An exposed isoleucine on a helix is the most distinctive residue of this site on acyl carrier protein from Pseudomonadota, and the starting nanobody gathers hydrophobic side chains around it. All structures here are models, and the effects on binding are predicted from them, not measured.

Target sequence: MSTFMKSLVNRLSFAEKKQEPVEITEASIKLWLVQRMAKQLKIDPADVETDRSFDSYGLDSIVAVQVAGDLEKFLEQRLSPALLFEHRSIDELTRYLASELVTSEA

Starting nanobody: EVQLVESGGGVVQPGRSLRLSCAASGFTFSDDIMHWVRQAPGKGLEWIGNIDDGGSTYYNPSLKSLVTISRDDSTNTLYLQMNSLRAEDTAIYYCARQDPDYGGEFYWGKGTLVTVSS

Predicted complex (target, then binder):
């Protein structure tokens, strides 16, 4: 459930279909990508190899574009539809997105 | 009702150029991201590229030098220009609409067949 006060006050009402705001961090981006790839590949998320290239999984290029579109929705930002061509693994893409969208906190 | 109708396909000799059109209706064309996708016989779907509501284009890197996408919002028409066609470009070519609220769901046209035959 969202900890954001505006969303919490209205969650029992008809308002927007609010999901809990996920803090956008390198870790949450990586987790999202692992889960999204696991769903696509129909495997356990624990079996997703985050340093393996997207093309070695046999993804059609349209799937890569669809994942980028879903990622736009998660991040609420416009992204290049070619992201998964330019950043070839979950690790590589996560590092790129964290550097572009998130102040590094490590 | 959303309708996307591709045209301009047919048989073409290798080395020639071809322009495909996609006529759109049933939505506000100028607000949407539009894509071209193709499917060669026996193959999966291959994304060619898109053009967003601001006119910015993005292409599949493997096809980037061979294709150009444009749009004419006054006629609700999407275009795909293909140059130096080869037999491997034989495919059904689809236009697709992407919802402007972000997401990976597409609304597909009927497709137009391009056959590149020597």
């Amino acid at each position: 459930m969202s900890t954001f006060m505006k969303s919490l006050v209205n969650r029992l009402s008809f308002a927007e279909k609010k999901q809990e705001p996920v803090e956008i961090t390198e870790a949450s981006i990586k987790l999202w990508l692992v889960q999204r790839m696991a769903k696509q590949l129909k495997i356990d998320p624990a079996d997703v190899e985050t340093d393996r290239s997207f093309d070695s999984y046999g993804l059609d290029s349209i799937v890569a574009v669809q994942v980028a579109g879903d990622l736009e929705k998660f991040l609420e930002q416009r992204l290049s539809p070619a992201l998964l061509f330019e950043h070839r693994s979950i690790d590589e893409l996560t590092r790129y997105l964290a550097s572009e969208l998130v102040t590094s906190e490590a | 009702e959303v309708q996307l109708v591709e045209s301009g396909g047919g048989v073409v000799q290798p080395g020639r150029s071809l322009r495909l059109s996609c006529a759109a209706s049933g939505f506000t064309f100028s607000d949407d991201i539009m894509h071209w996708v193709r499917q060669a016989p026996g193959k999966g779907l291959e994304w060619i590229g898109n053009i967003d509501d601001g006119g910015s284009t993005y292409y599949n890197p493997s096809l980037k030098s061979l294709v150009t996408i444009s749009r004419d919002d006054s006629t609700n028409t999407l275009y795909l220009q293909m140059n130096s066609l080869r037999a491997e470009d034989t495919a059904i070519y689809y236009c697709a609409r992407q919802d402007p609220d972000y997401g990976g769901e597409f609304y597909w046209g009927k497709g137009t067949l391009v056959t590149v035959s020597s």

Numbering is sequential along each chain, not an antibody scheme. That isoleucine is target Ile62, which meets binder framework residues Leu45, Trp47 and Trp108, plus Phe106 of CDR3. Trp47 also lies against target Ser61, Val65, Pro81 and Phe85. The binder's loops reach a charged edge formed by target Asp70, Glu72, Lys73 and Arg78. Every change is made in the binder, and each mutant is compared with the template, meaning the best design so far.

## Mutant 1: Asp53Ser + Gln98Ala

Asp53 in CDR2 forms a salt bridge with target Arg78, while Gln98 in CDR3 grazes target Gly69 and Glu72. The pair comes out behind in the prediction. No reliable binding geometry emerges, so losing the charge pair is only a plausible cause, and the changes cannot be separated.

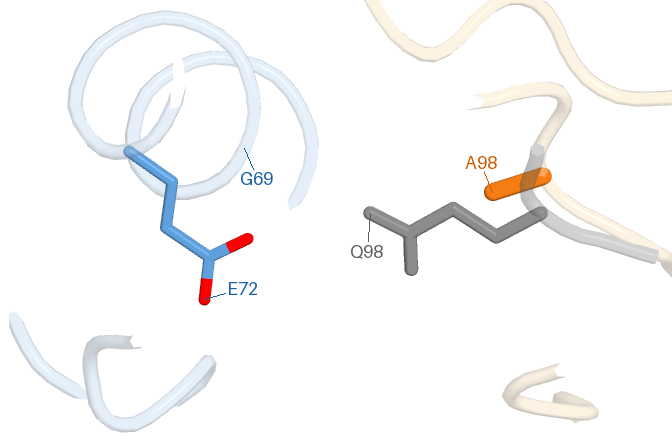
Gln98Ala overlaid on the template's pose near target Gly69 and Glu72, with the old side chain gray, the new one orange and target residues blue. In every panel, a dashed line is a polar contact in that particular model; a bond that most other predictions lack is treated as absent in the text.

## Mutant 2: Asn50Asp + Tyr102His

Asn50 in CDR2 rests on target Pro81, and Tyr102 in CDR3 lies against target Glu72 and Lys73. Together these changes are expected to hurt. The complex is too uncertain to read, though placing a carboxylate against a nonpolar proline ring could carry a desolvation cost.

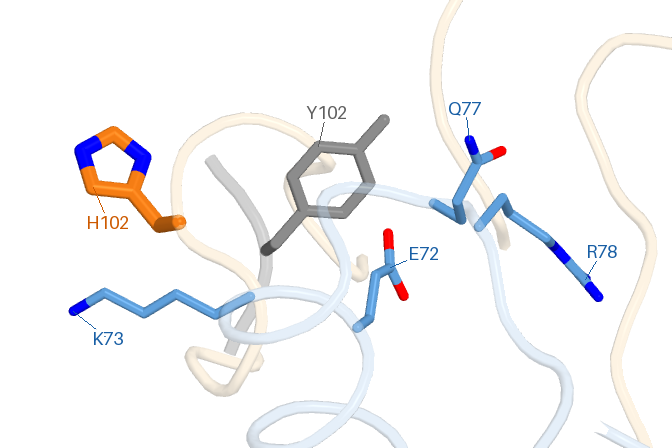
Tyr102His with target Glu72, Lys73, Gln77 and Arg78.

## Mutant 3: Gly103His

Gly103 in CDR3 makes a backbone-to-backbone hydrogen bond with target Gly69. The prediction puts histidine behind the template, with no dependable placement of the binder. Two backbones this close probably leave little room for a ring, and the loop may also need glycine's flexibility.

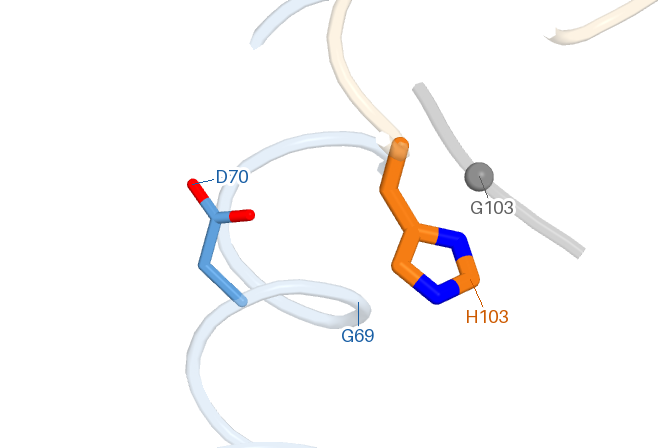
Gly103His beside target Gly69 and Asp70.

## Mutant 4: Ile33Asp + Gly104Thr

Ile33 in CDR1 just reaches target Arg78, and the backbone of Gly104 in CDR3 hydrogen-bonds to target Asp70. The predicted result is about level, so the template stays. Asp33 makes a salt bridge with target Arg78, Thr104 leans on target Gln66 and Asp70 without the hydrogen bond, and binder Trp47 picks up target Ala82. Gains and losses may simply cancel.

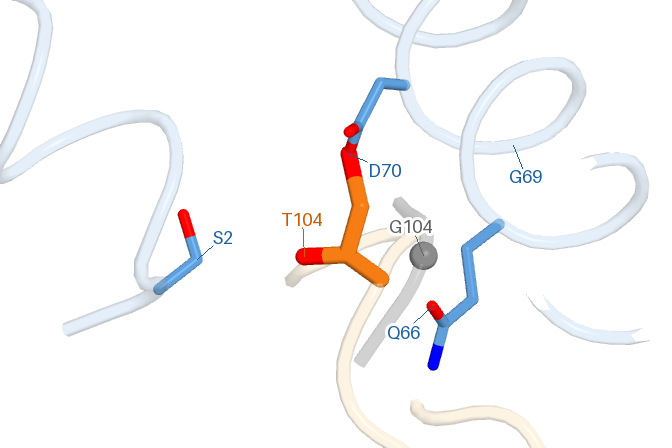
Gly104Thr among target Ser2, Gln66, Gly69 and Asp70.

## Mutant 5: Gln98Arg

Gln98 has only glancing contact with target Gly69 and Glu72. Arginine is expected to make little difference and is not kept. It merely brushes target Gly69, apparently finding no partner for its charge.

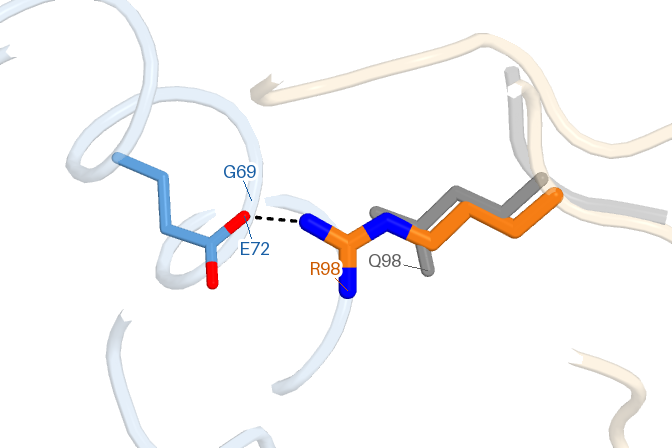
Gln98Arg near target Gly69 and Glu72.

## Mutant 6: Tyr102Arg + Gly104Asp

In CDR3, Tyr102 contacts target Glu72 and Lys73, and Gly104 bonds through its backbone to target Asp70. This mutant comes out ahead in the prediction and becomes the template.

Asp104 sits against target Gln66 and Asp70 and makes backbone hydrogen bonds to both, despite the like charge of Asp70. Arg102 has no consistent partner, but binder Asp52 gains a salt bridge with target Arg78. The loops may be seated better overall, though neither change can take the credit alone.

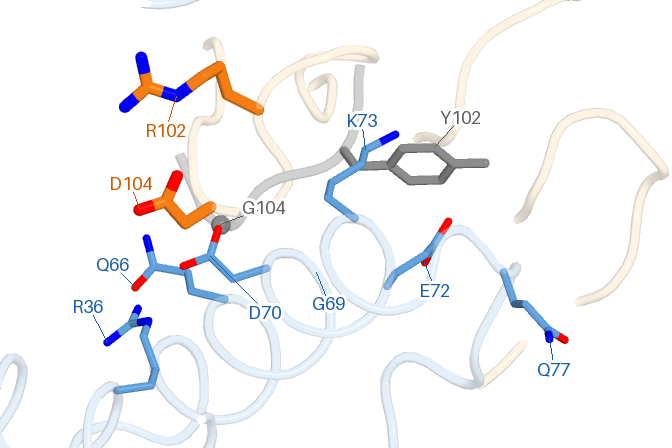
Tyr102Arg + Gly104Asp with target residues including Gln66, Asp70, Glu72 and Lys73.

## Mutant 7: His35Phe + Gly103His

His35 in CDR1 lightly touches target Val65, while Gly103 now skims target Gln66, Gly69, Asp70 and Lys73. The combination is expected to hurt badly, and the model cannot place the binder with confidence. Crowding at 103 would agree with mutant 3, although Phe35 may add its own penalty.

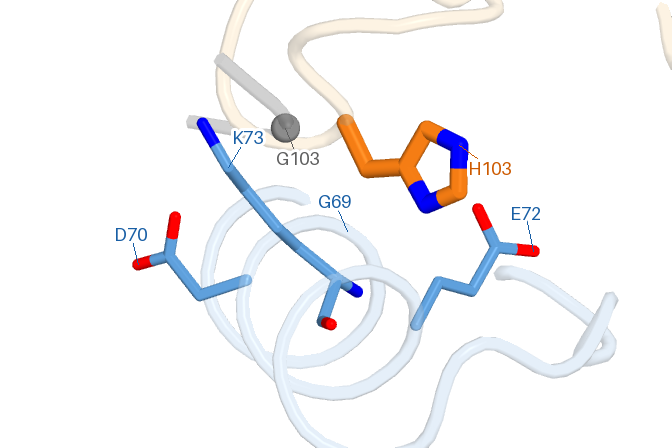
Gly103His with target Gly69, Asp70, Glu72 and Lys73.

## Mutant 8: Gly54Glu + Arg102Tyr

Neither Gly54 in CDR2 nor Arg102 holds a lasting contact with the target. In the prediction, this mutant falls behind. The replacements make no lasting contact either, so the contacts do not explain the loss.

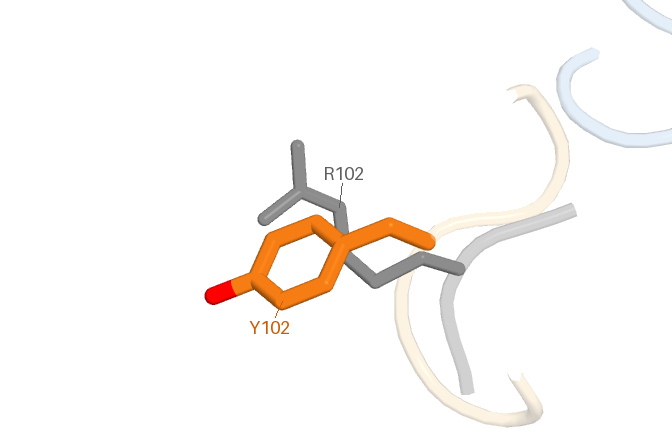
Arg102Tyr, with no target residue close enough to draw.

## Mutant 9: Asp32Tyr + Arg102Tyr

Asp32 in CDR1, like Arg102, has no regular partner on the target. Making both tyrosine is expected to hurt. Tyr32 stays unengaged, while Tyr102 settles against target Gly69 and Glu72. Binder Leu45 gains a backbone hydrogen bond to target Ser61, and binder Asp104 loses its packing against target Asp70. The ring may gain its contacts at the expense of the neighboring loop's fit.

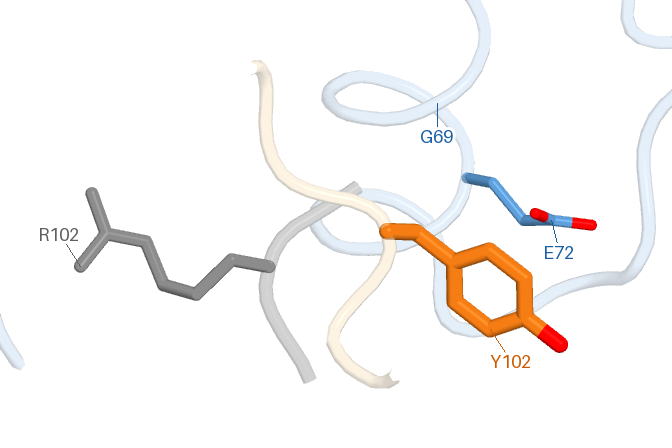
Arg102Tyr beside target Gly69 and Glu72.

## Mutant 10: Asp52Leu

Asp52 in CDR2 forms the template's salt bridge with target Arg78. Leucine comes out far behind in the prediction, and no trustworthy complex results. Because this is a single change, the loss belongs to position 52. The likely reason is that a nonpolar side chain cannot pair with the arginine, though it could also disturb the loop.

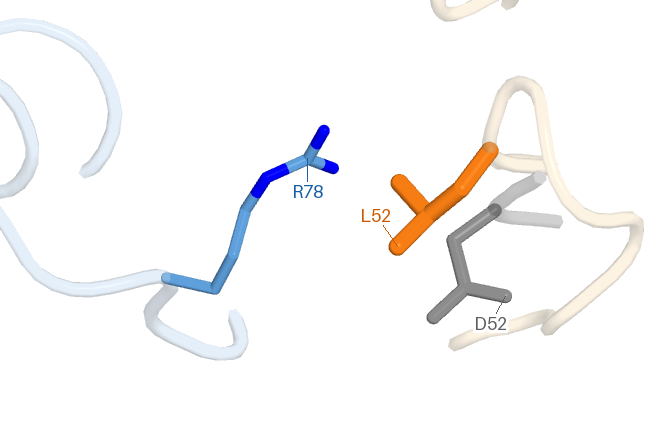
Asp52Leu next to target Arg78.

## Mutant 11: Asp52Glu + Asp104Met

Asp52 pairs with target Arg78, and Asp104 makes backbone hydrogen bonds to target Gln66 and Asp70. The mutant trails the template in the prediction. Glu52 keeps the salt bridge, while Met104 lies across target Val65, Gln66 and Gly69 without those hydrogen bonds. Packing may be a poor trade for them, or the longer acid may fit less well.

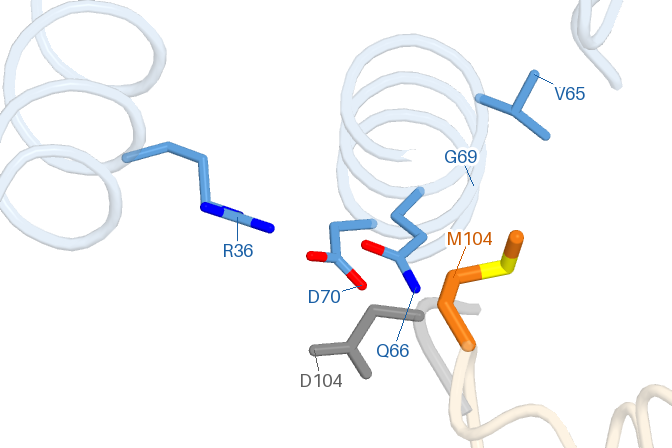
Asp104Met with target Arg36, Val65, Gln66, Gly69 and Asp70.

## Mutant 12: Asp99Thr + Arg102Tyr

Asp99 and Arg102 both sit in CDR3 without persistent target contacts. A large predicted loss follows, with a geometry too uncertain to interpret. Each mutant restoring Tyr102 has now lost ground, which hints that arginine is preferred, but each also carries a second change.

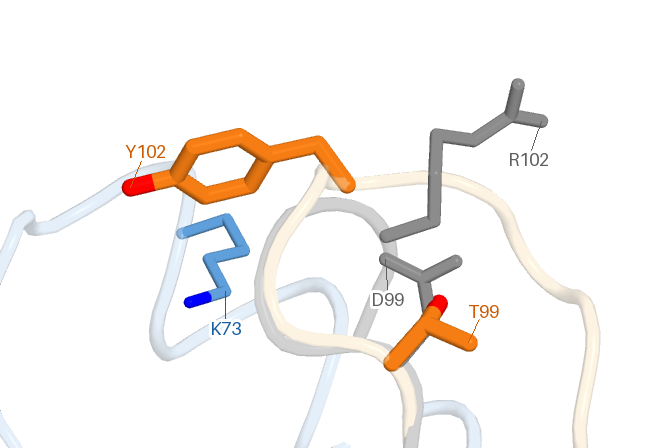
Asp99Thr + Arg102Tyr overlaid on the template's pose, with target Lys73.

## Mutant 13: Ser56Tyr + Asp104Gly

Ser56 in CDR2 has no stable target contact. Asp104 hydrogen-bonds to target Gln66 and Asp70, holding its negative charge close to the latter's. These changes are expected to help, and the mutant becomes the template, still carrying Arg102.

The restored Gly104 keeps a backbone hydrogen bond to target Asp70, and Tyr56 finds no regular partner. Relief of charge repulsion is a reasonable guess, but an indirect contribution from Tyr56 cannot be excluded.

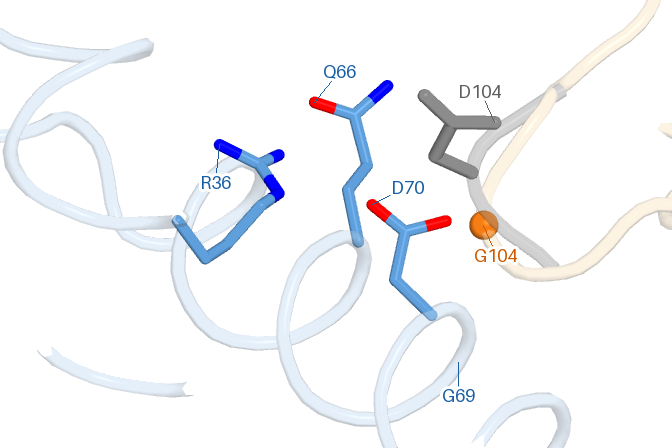
Asp104Gly with target Arg36, Gln66, Gly69 and Asp70.

## Mutant 14: Asp32Tyr + Asp99Thr

Neither aspartate, in CDR1 or CDR3, consistently touches the target. Replacing both leaves the design behind in the prediction. The new residues are also unengaged, yet binder Gly104 loses its hydrogen bond to target Asp70, suggesting an effect on loop shape. Since these changes hurt with Arg102 in place, mutants 9 and 12 cannot be blamed on Tyr102 alone.

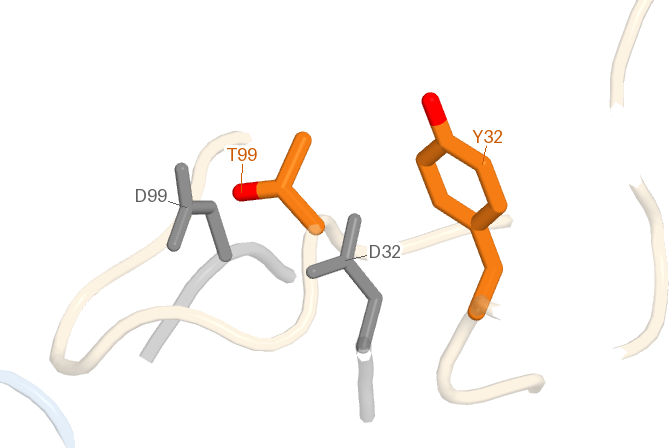
Asp32Tyr + Asp99Thr, with no target residue near enough to show.

## Mutant 15: Arg102His + Phe106Tyr

Arg102 now brushes target Lys73, and Phe106 presses against target Ile62 and Gln66. This pair is expected to hurt a great deal. Tyr106 keeps the same partners, His102 has no firm contact, and the bond from binder Gly104 to target Asp70 disappears. A hydroxyl beside the hydrophobic patch, the loss of positive charge at 102, or both could be responsible.

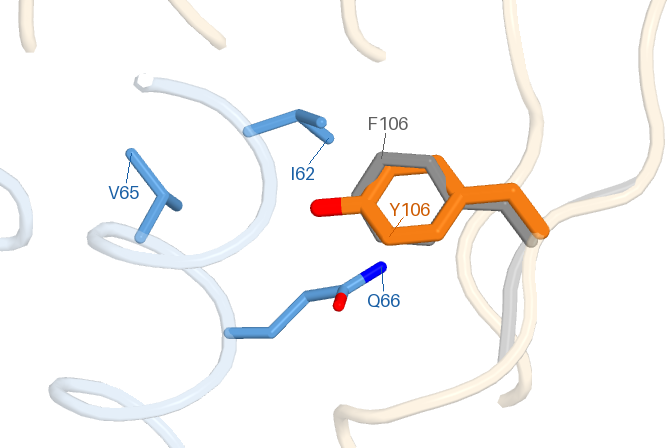
Phe106Tyr by target Ile62, Val65 and Gln66, with the old binder overlaid on the new pose.

## Mutant 16: Gln98Arg

In the present template, Gln98 only grazes target Gly69. Arginine comes out far behind in the prediction. It contacts target Gly69, hydrogen-bonds to the backbone of target Gln66 and forms a salt bridge with target Asp70, while binder Gly104 loses its bond to that aspartate.

The same change is neutral in mutant 5, where the arginine hardly engages. With Arg102 and Tyr56 present, it may wedge against the helix and displace CDR3. Attractive-looking contacts do not guarantee a better design.

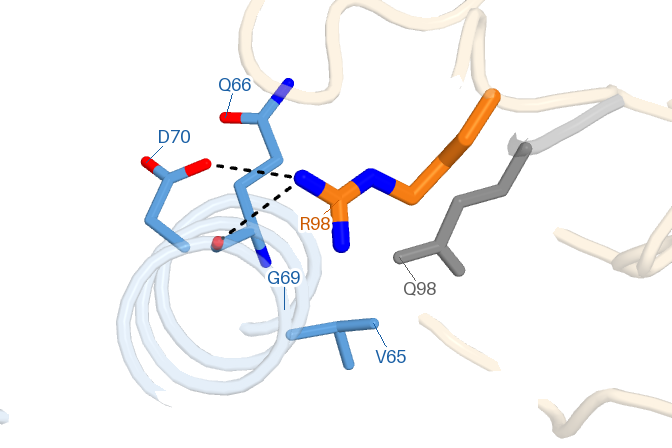
Gln98Arg with target Val65, Gln66, Gly69 and Asp70.

## Mutant 17: Asn50Met

Asn50 places a polar amide against target Pro81. Methionine is expected to help, and it is carried forward. Met50 rests on the same proline, and binder Trp47 extends to target Ala82. Binder Asp101 gains a salt bridge with target Lys73, although it also nears the like-charged target Asp70.

Backbone hydrogen bonds from binder Leu45 to target Asp60 and from binder Gly104 to target Asp70 are lost, so the latter is evidently dispensable. A flexible nonpolar side chain probably suits the proline ring better than an amide or the acid in mutant 2.

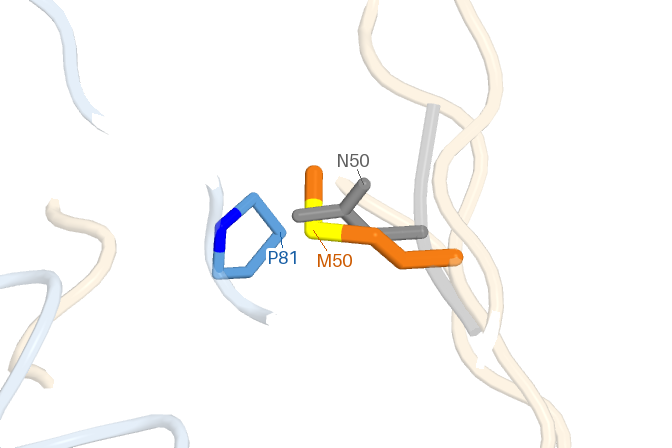
Asn50Met against target Pro81.

## The resulting design

Mutant 17 is the best overall and comes out far ahead of the start in the prediction. It carries Asn50Met + Ser56Tyr + Tyr102Arg, with position 104 back at glycine.

Final nanobody: EVQLVESGGGVVQPGRSLRLSCAASGFTFSDDIMHWVRQAPGKGLEWIGMIDDGGYTYYNPSLKSLVTISRDDSTNTLYLQMNSLRAEDTAIYYCARQDPDRGGEFYWGKGTLVTVSS

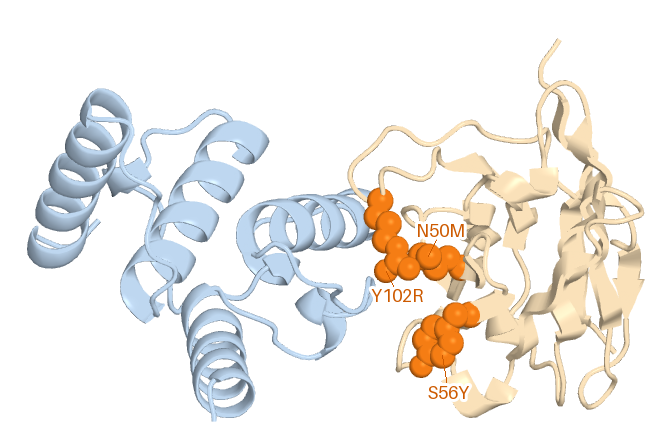
The whole final complex, with the target pale blue, the binder pale orange and the side chains that differ from the start as orange spheres.

## What this target wants

The predictions favor a hydrophobic face built largely from framework. In the final, confidently modelled interface, binder Val37, Leu45, Trp47, Phe106 and Trp108 surround target Ile62. Binder Trp47, Met50 and Tyr58 cover target Pro81, and binder Pro61 meets target Phe85. Methionine at 50 is the one improvement isolated by a single change; the framework's role is read from contacts alone.

Along the target helix at Gln66 to Asp70, the favored design has glycines at 103 and 104, with the Gly104 backbone now bonding to target Gln66. The charged edge is met by complementary charges: binder Asp101 pairs with target Lys73, and binder Arg102 pairs with target Glu72 and hydrogen-bonds to the backbone of target Leu79, despite lying against the like-charged target Arg78. Aspartate is strongly favored over leucine at binder position 52, although its salt bridge does not appear in the final interface.

The predictions argue against histidine at 103 and, in the later template, arginine at 98. With less certainty, because the changes come in pairs, they also discourage an acid at 50, methionine at 104, tyrosine at 106, replacing Arg102, and removing the binder's loop aspartates at 32, 53 and 99.